# Tuning a minibinder against a Herpetosiphon kinase

The target is a putative anti-sigma regulatory factor and serine/threonine protein kinase from Herpetosiphon, possibly a single domain of it.

Target sequence: MVDIVIPARIDLLVEIASTVRRFLQTLPIIEQHPQLIYNIELAVHEICTNIITHAYEFNNAGSIAINVRFYSLTNQLEINIYDWGKPFYADQRRLPDLEHGQEGGYGLFIVEQVLDSLCYRRTATGNHWQLIKQLGATYEHC

Starting binder: SSKKIAKNLLFLFKFLEKKGITFDEIDNMSEEEKEALEEEAIAVVIEENKKEGDGSEESKRLVRLHVKFAINNPMKLKVLYEPMQQQQQ

The two are predicted to dock like this:
């Protein structure tokens, strides 16, 4: 399990990427699936970029909190990303479509293709993004 | 960064078209063949970004992530190919 809180700055995204990569490299199952590291790093990068650009609109006073958990019984990776910026999906419930190559459109589509689940939730205090990936040969999460 | 992934994928598609490599062919490549293709594609896409004024280390890191995703997920990329080509003028 890993927890990190950083300022919502583009130049700090590499710190997030390094922390997530180091955690994944501690998992024995990842040795058999090395491309998962690239996919997870890409997914986290795109979500954090959306937070910086859309939730905070480049206001560096905001923060991003990330929690990474691995459940060895189910071989499930769970990444929770929190921000306190403006809502993202409140006006964008329709998933990104390819008709409009808008900022965030291709990134979120790719994130959904490499994860087993991507869930967004507006809470009373902020935004919560939950990323789920199965790292082994198990049933998909429902 | 959403603009960066779209641009890097467009450069990658042009590279693949030049080499005459289809997504189905990539899907059937060995890991060694994919790794070789990745390294060549990364170099090409980095050079295209430099021509547009972006030679930063962050840009190179993102190119590597984008190309490695693409080469290791060619069938998922196939879904993006036609829509992205239609956005070119």
């Amino acid at each position: 399990m890993v927890d990190i809180v950083i300022p919502a700055r583009i130049d700090l995204l590499v710190e997030i990427a390094s922390t997530v990569r180091r955690f994944l490299q501690t998992l024995p199952i990842i040795e058999q699936h090395p491309q998962l590291i690239y996919n997870i790093e890409l997914a986290v990068h795109e979500i954090c970029t959306n937070i910086i650009t859309h939730a905070y609109e480049f206001n560096n006073a905001g923060s991003i909190a990330i929690n990474v958990r691995f459940y060895s019984l189910t071989n499930q990776l769970e990444i929770n990303i929190y921000d306190w910026g403006k809502p993202f999906y409140a006006d964008q419930r329709r998933l990104p479509d390819l008709e409009h190559g808008q900022e965030g459109g291709y990134g979120l589509f790719i994130v959904e293709q490499v994860l087993d689940s991507l869930c967004y939730r507006r809470t009373a205090t902020g935004n919560h993004w939950q990323l789920i990936k199965q790292l082994g040969a198990t049933y998909e999460h429902c | 960064s959403s603009k960066k992934i779209a641009k890097n994928l467009l450069f990658l598609f042009k590279f693949l078209e030049k080499k005459g490599i289809t997504f189905d062919e990539i899907d059937n490549m060995s890991e060694e063949e994919k790794e070789a293709l990745e390294e060549e594609a990364i170099a090409v896409v980095i050079e295209e970004n430099k021509k547009e004024g972006d030679g930063s280390e962050e840009s190179k890191r993102l190119v590597r992530l984008h190309v490695k995703f693409a080469i290791n997920n060619p069938m998922k990329l196939k879904v993006l190919y036609e829509p992205m080509q239609q956005q070119q003028q």

Every structure and every change in binding here is computed, not measured.

## Candidate 1

If S2→E/I5→L/L62→M were made in the starting binder, binding would probably be about the same. On the binder's first helix, S2 rests against target G104, and E2 adds hydrogen bonds to the backbone of target Y106 and G107. It also brings a negative charge near target E46, which may offset that gain. L5 keeps the isoleucine's contact with target I110 and adds Y106, while M62 lies against target H45 as the leucine does. The starting design remains the current lead.

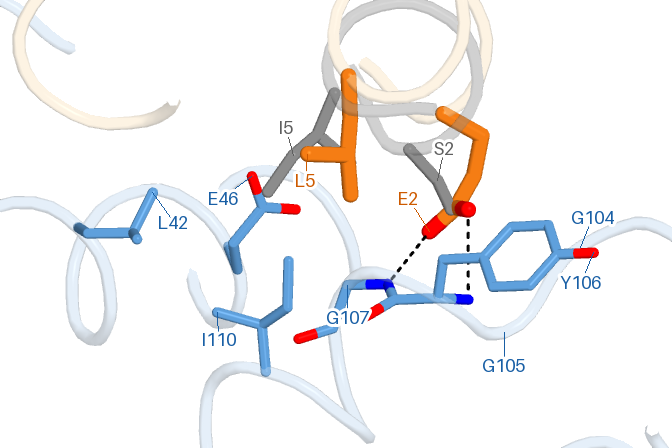
S2→E and I5→L near target E46, Y106, G107 and I110, with old side chains gray, new ones orange and target residues blue. Throughout, dashed lines are the polar contacts of just the one model drawn; the text follows the consensus of the predictions, so the two can differ.

## Candidate 2

Honestly, the S2→K/I5→N mutant looks like a large step backward in predicted binding. It cannot be placed reliably on the target, so only the old contacts can guide us. I5 meets target I110, and a polar asparagine plausibly suits that hydrophobic spot poorly. The lysine replacing the small serine beside target G104 could also contribute. Neither is kept.

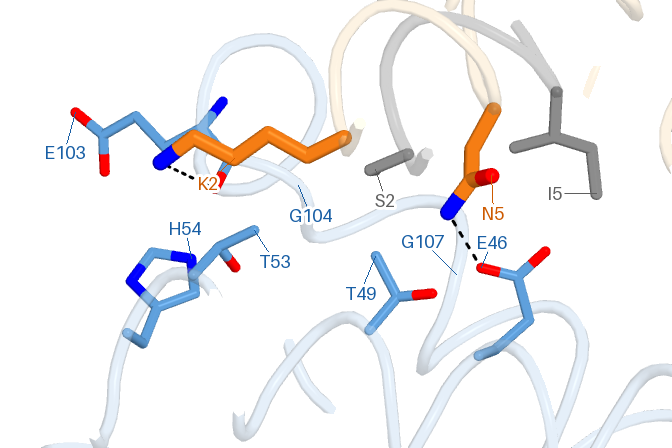
S2→K and I5→N with target E46, T49, E103, G104 and G107.

## Candidate 3

Given S2→H/L80→M, the variant is expected to fall far short of the current lead. Its binding mode is uncertain. L80, on the binder's fifth helix, nestles against target Y106, F109 and I110, and a flexible methionine may fill that patch less well. Alternatively, histidine may be awkward beside target G104. The lead stands.

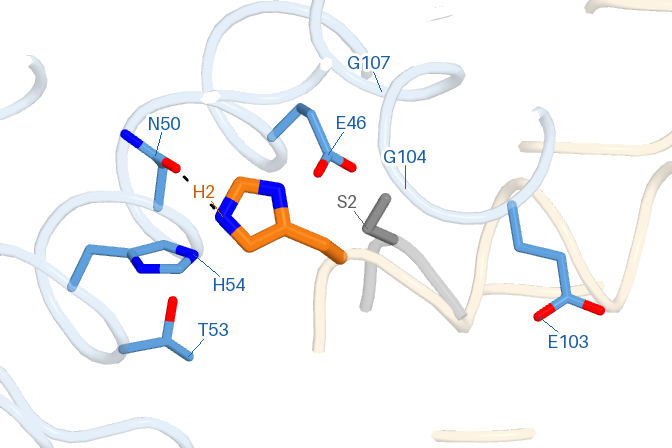
S2→H with target E46, N50, E103, G104 and G107.

## Candidate 4

Predicted affinity for H66→K/P83→R/Q87→E: compromised. No dependable bound structure emerges. In the lead, H66 only grazes target L42 and E46, P83 sits against target L98, and Q87 touches target G101 and hydrogen-bonds to Y106. Arginine replaces a compact nonpolar ring with a long charged chain, and glutamate removes a hydrogen-bond donor near an already acidic target loop. Either could be costly, and the set is dropped.

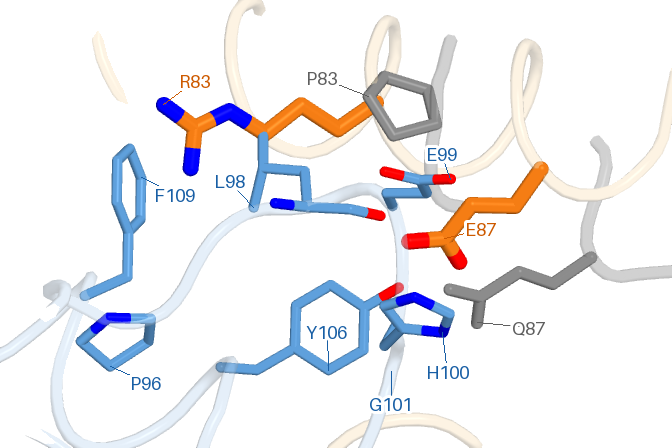
Q87→E and P83→R, laid onto the earlier design's pose, with target L98, E99, G101 and Y106.

## Candidate 5

If L9→V/F69→N/L80→F were made, binding would probably be severely compromised. The model finds no convincing placement. L9 hardly reaches target I110, but F69, on the binder's fourth helix, covers target L42, I110 and V114. Asparagine would put a polar group against those hydrophobic residues, while F80 may crowd target Y106 and F109. None of the three carries forward.

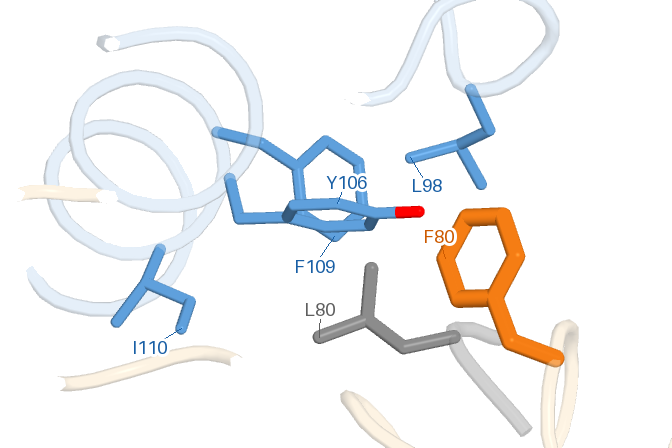
L80→F, laid onto the earlier design's pose, with target L98, Y106, F109 and I110.

## Candidate 6

The I5→L/E35→D/N72→T mutant looks like an improvement in predicted binding. L5 again reaches target Y106 as well as I110. Binder position 35 makes no lasting contact with either side chain, and T72 gives up the asparagine's contact with target Q35. The broader hydrophobic contact of L5 is a tempting explanation, but the same substitution brings no net gain in candidate 1, so its share is uncertain. This becomes the current lead.

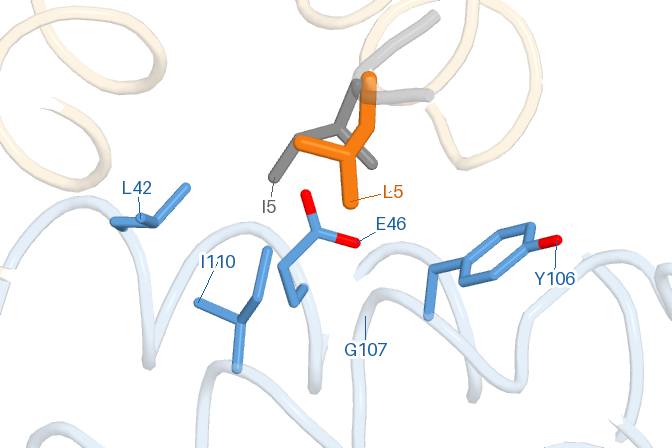
I5→L with target L42, E46, Y106 and I110.

## Candidate 7

Given L5→R/L62→F/L65→F, the variant is expected to bind far more weakly than the current lead. How it would sit is unresolved. Arginine puts a charge where L5 meets target Y106 and I110. On the fourth helix, L62 leans on target H45 and L65 on target Y38, E41 and L42, where rigid aromatic rings may be too bulky. The leucines stay.

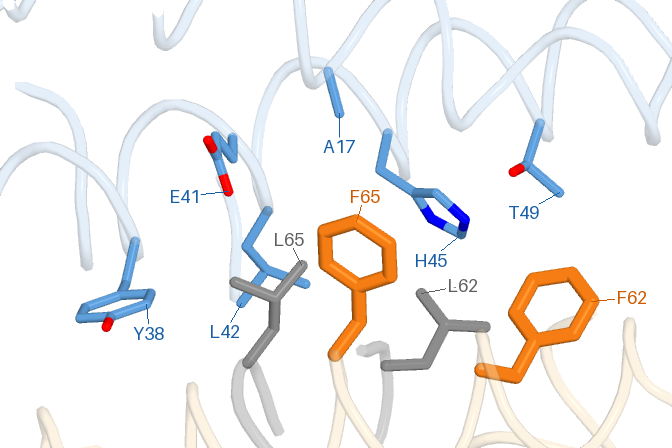
L65→F and L62→F with target Y38, E41, L42 and H45.

## Candidate 8

Predicted affinity for L5→I/K68→S/Q87→L: reduced. I5 keeps target I110 but trades Y106 for E46, and S68 still touches target Y38, as the lysine does. L87 moves to target Q102, losing the glutamine's contact with G101 and its hydrogen bond to Y106. The binder thus loosens its hold on that tyrosine from both the first and fifth helices, a plausible cause of the decline. The lead is unchanged.

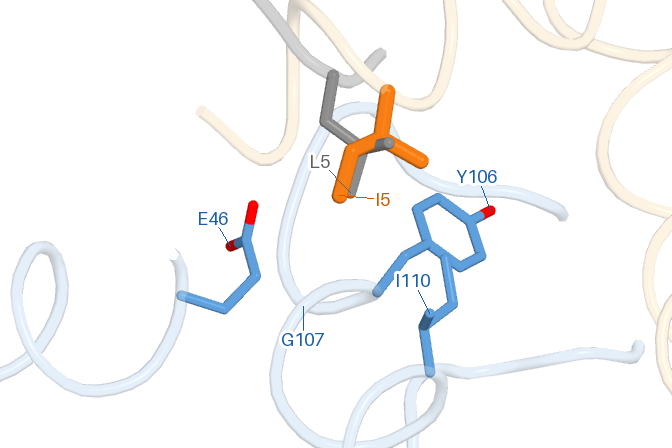
L5→I with target E46, Y106, G107 and I110.

## Candidate 9

If L5→I/R61→K/L62→T were made, binding would probably be much weaker. No trustworthy complex is predicted. Isoleucine at position 5 is compatible with a bound structure in earlier designs, so suspicion falls on the fourth helix. R61 forms a salt bridge with target E41, which the shorter lysine may not reproduce. Threonine offers target H45 less nonpolar surface than L62 and is a poorer helix former. All three are discarded.

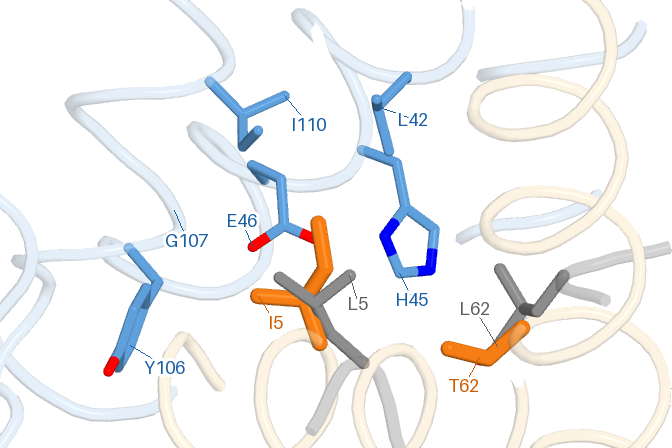
L5→I and L62→T with target L42, H45, E46 and I110.

## Candidate 10

Honestly, the F69→V/K78→A mutant looks like a large improvement in predicted binding. F69 contacts target L42, I110 and V114, whereas V69 contacts Y38 and L42. Binder position 78 has no steady contact before or after. Elsewhere, binder N73 gains a hydrogen bond to target N39, although L5 loses target Y106 and binder K76 approaches the similarly charged target K133.

A smaller side chain that stays hydrophobic may let the fourth helix settle more comfortably, a reminder that bulk and fit are different things. A78 could also help by stabilizing its own helix. Both enter the current lead.

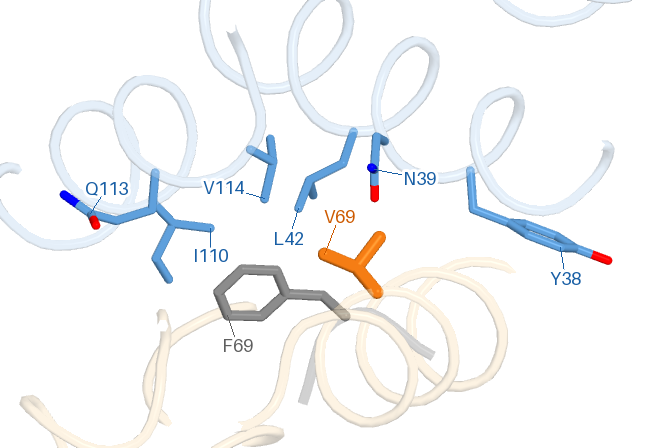
F69→V with target Y38, N39, L42, I110 and V114.

## Candidate 11

Given E31→F/T72→N/Q86→K, the variant is expected to surpass the current lead. Binder position 31 stays clear of the target. T72 by now touches target Q35, and the restored asparagine does likewise.

The visible gains are near the binder's C-terminus. Q86 has no steady partner, but K86 hydrogen-bonds to the backbone of target E99 and rests on H100. Binder Q87 also gains contact with target Q102 and a hydrogen bond to the backbone of E103. Lysine's reach and positive charge plausibly suit this acidic loop, though it is not tested alone. All three carry forward in the new lead.

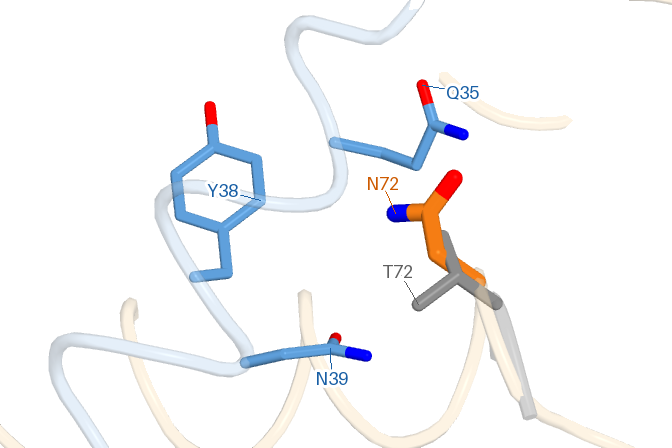
T72→N with target Q35, Y38 and N39.

## Candidate 12

Predicted affinity for S2→Y/L5→I/H66→T: essentially unaltered. Y2 exchanges the serine's hydrogen bond to the backbone of target G105 for contacts with target I10, T53 and F58. L5 now lies against target L42, E46 and I110, and isoleucine swaps I110 for H45. T66, like the histidine, only brushes the target.

Elsewhere, binder L9 gains target I110 and binder V69 gains target V114, while binder S1, R61 and L77 lose target T49, V14 and I110, respectively. Gains and losses seem to cancel, and the lead stays.

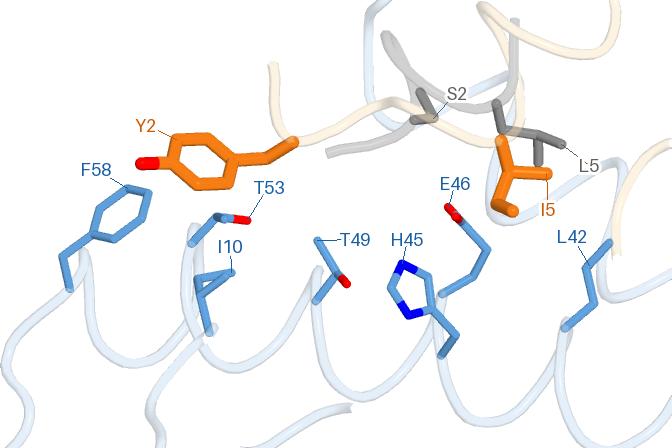
L5→I and S2→Y with target I10, L42, H45, E46, T53 and F58.

## Candidate 13

If N72→R/M84→L/K86→Q were made, binding would probably be compromised. R72 still meets target Q35, and L84 still meets target Y106. Q86 keeps target H100 but loses the lysine's hydrogen bond to the E99 backbone. Together with candidate 11, this suggests that K86 matters, although other positions change both times. The set is not kept.

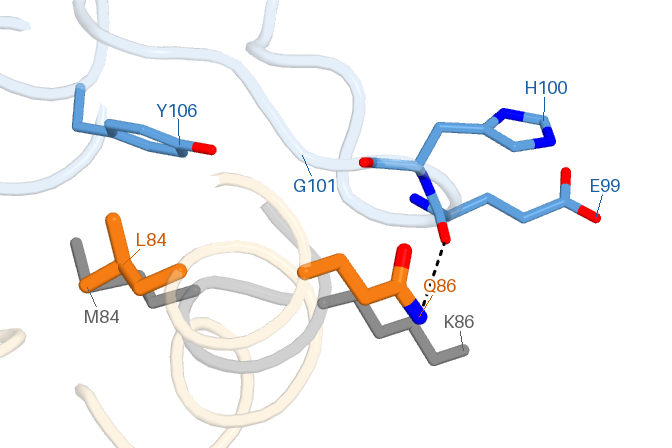
K86→Q and M84→L with target E99, H100, G101 and Y106.

## Candidate 14

The S2→Y/L5→M/E25→D mutant looks like a large step backward in predicted binding. This time Y2 finds no stable partner, so the serine's bond to target G105 is lost without compensation. M5 retains the leucine's contacts with target L42, E46 and I110, binder position 25 remains out of contact, and binder K86 loses target H100. These losses may contribute, but they do not fully explain so large a drop. The lead holds.

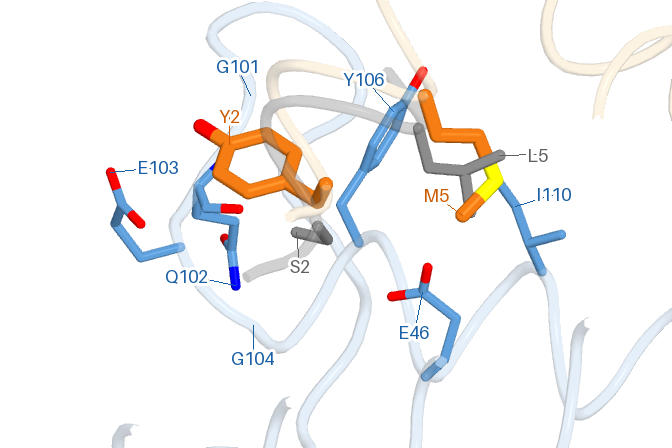
S2→Y and L5→M with target E46, E103, G104, Y106 and I110.

## Candidate 15

Given V69→L/N73→H/L80→F, the variant is expected to fall well below the current lead in binding. Its position on the target is uncertain. Leucine adds bulk where V69 meets target Y38 and L42, and histidine may not preserve the hydrogen bond from N73 to target N39. As in candidate 5, F80 may crowd target Y106, F109 and I110, but it has companions in both cases. Nothing is carried forward.

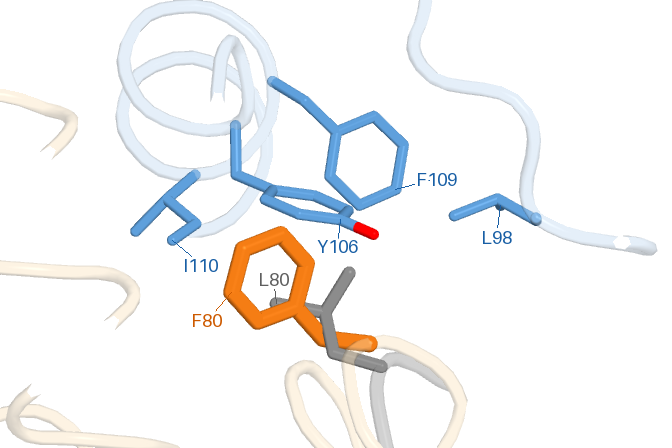
L80→F, laid onto the earlier design's pose, with target L98, Y106, F109 and I110.

## Candidate 16

Predicted affinity for E58→K/L77→R/M84→N: severely compromised. The complex cannot be modelled with confidence. E58 only skims target V14 and H45, but L77 sits against target I110 and M84 against target Y106. Putting charged and polar side chains at those two hydrophobic contacts is a likely cause. The lead is retained.

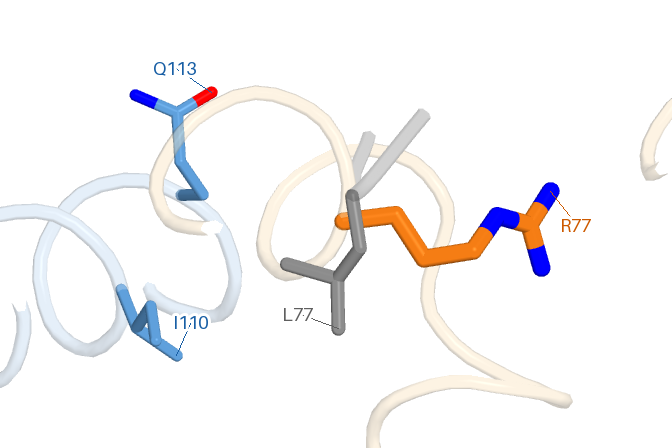
L77→R, laid onto the earlier design's pose, with target I110 and Q113.

## The final lead

Candidate 11 is the best design overall, with a confidently modelled interface and far better predicted binding than the start. Its net substitutions are I5→L/E31→F/E35→D/F69→V/K78→A/Q86→K, with position 72 back to asparagine.

Final binder: SSKKLAKNLLFLFKFLEKKGITFDEIDNMSFEEKDALEEEAIAVVIEENKKEGDGSEESKRLVRLHVKVAINNPMKLAVLYEPMQKQQQ

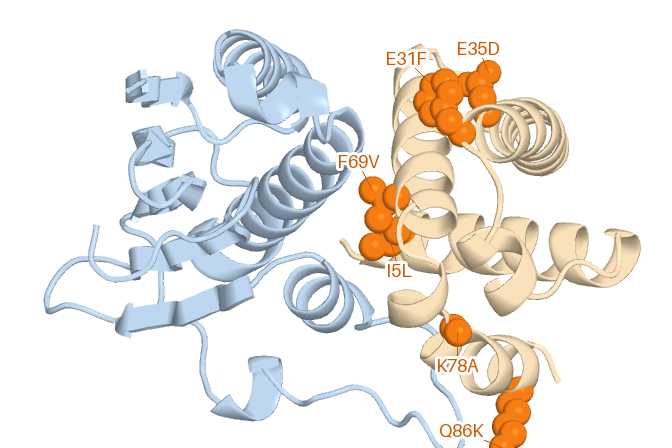
The final complex, with the target pale blue, the binder pale orange and side chains that differ from the start as orange spheres.

## What this target wants

The predictions favor moderately sized hydrophobic side chains at the center of the interface. Binder L5, A6, L77, V79, L80 and M84 together cover target Y106, F109 and I110. Binder L62, L65 and V69 cover target Y38, L42 and H45. Valine at 69 accompanies the largest gain, while position 5 accommodates leucine or, in some settings, isoleucine.

Around this center, the predictions favor polar groups that reach a partner: binder S2 to the backbone of target G105, N73 to target N39, and K76 to the backbone of target Q113. At the acidic loop, they favor binder K86 and Q87 bonding to the backbone of target E99 and E103, with binder P83 against target L98.

They disfavor variants with polar or charged residues at binder positions 5, 69, 77 or 84, or with phenylalanine at 62, 65 or 80. Because every substitution arrives with others, these preferences are inferred from combinations, and each still needs a test on its own.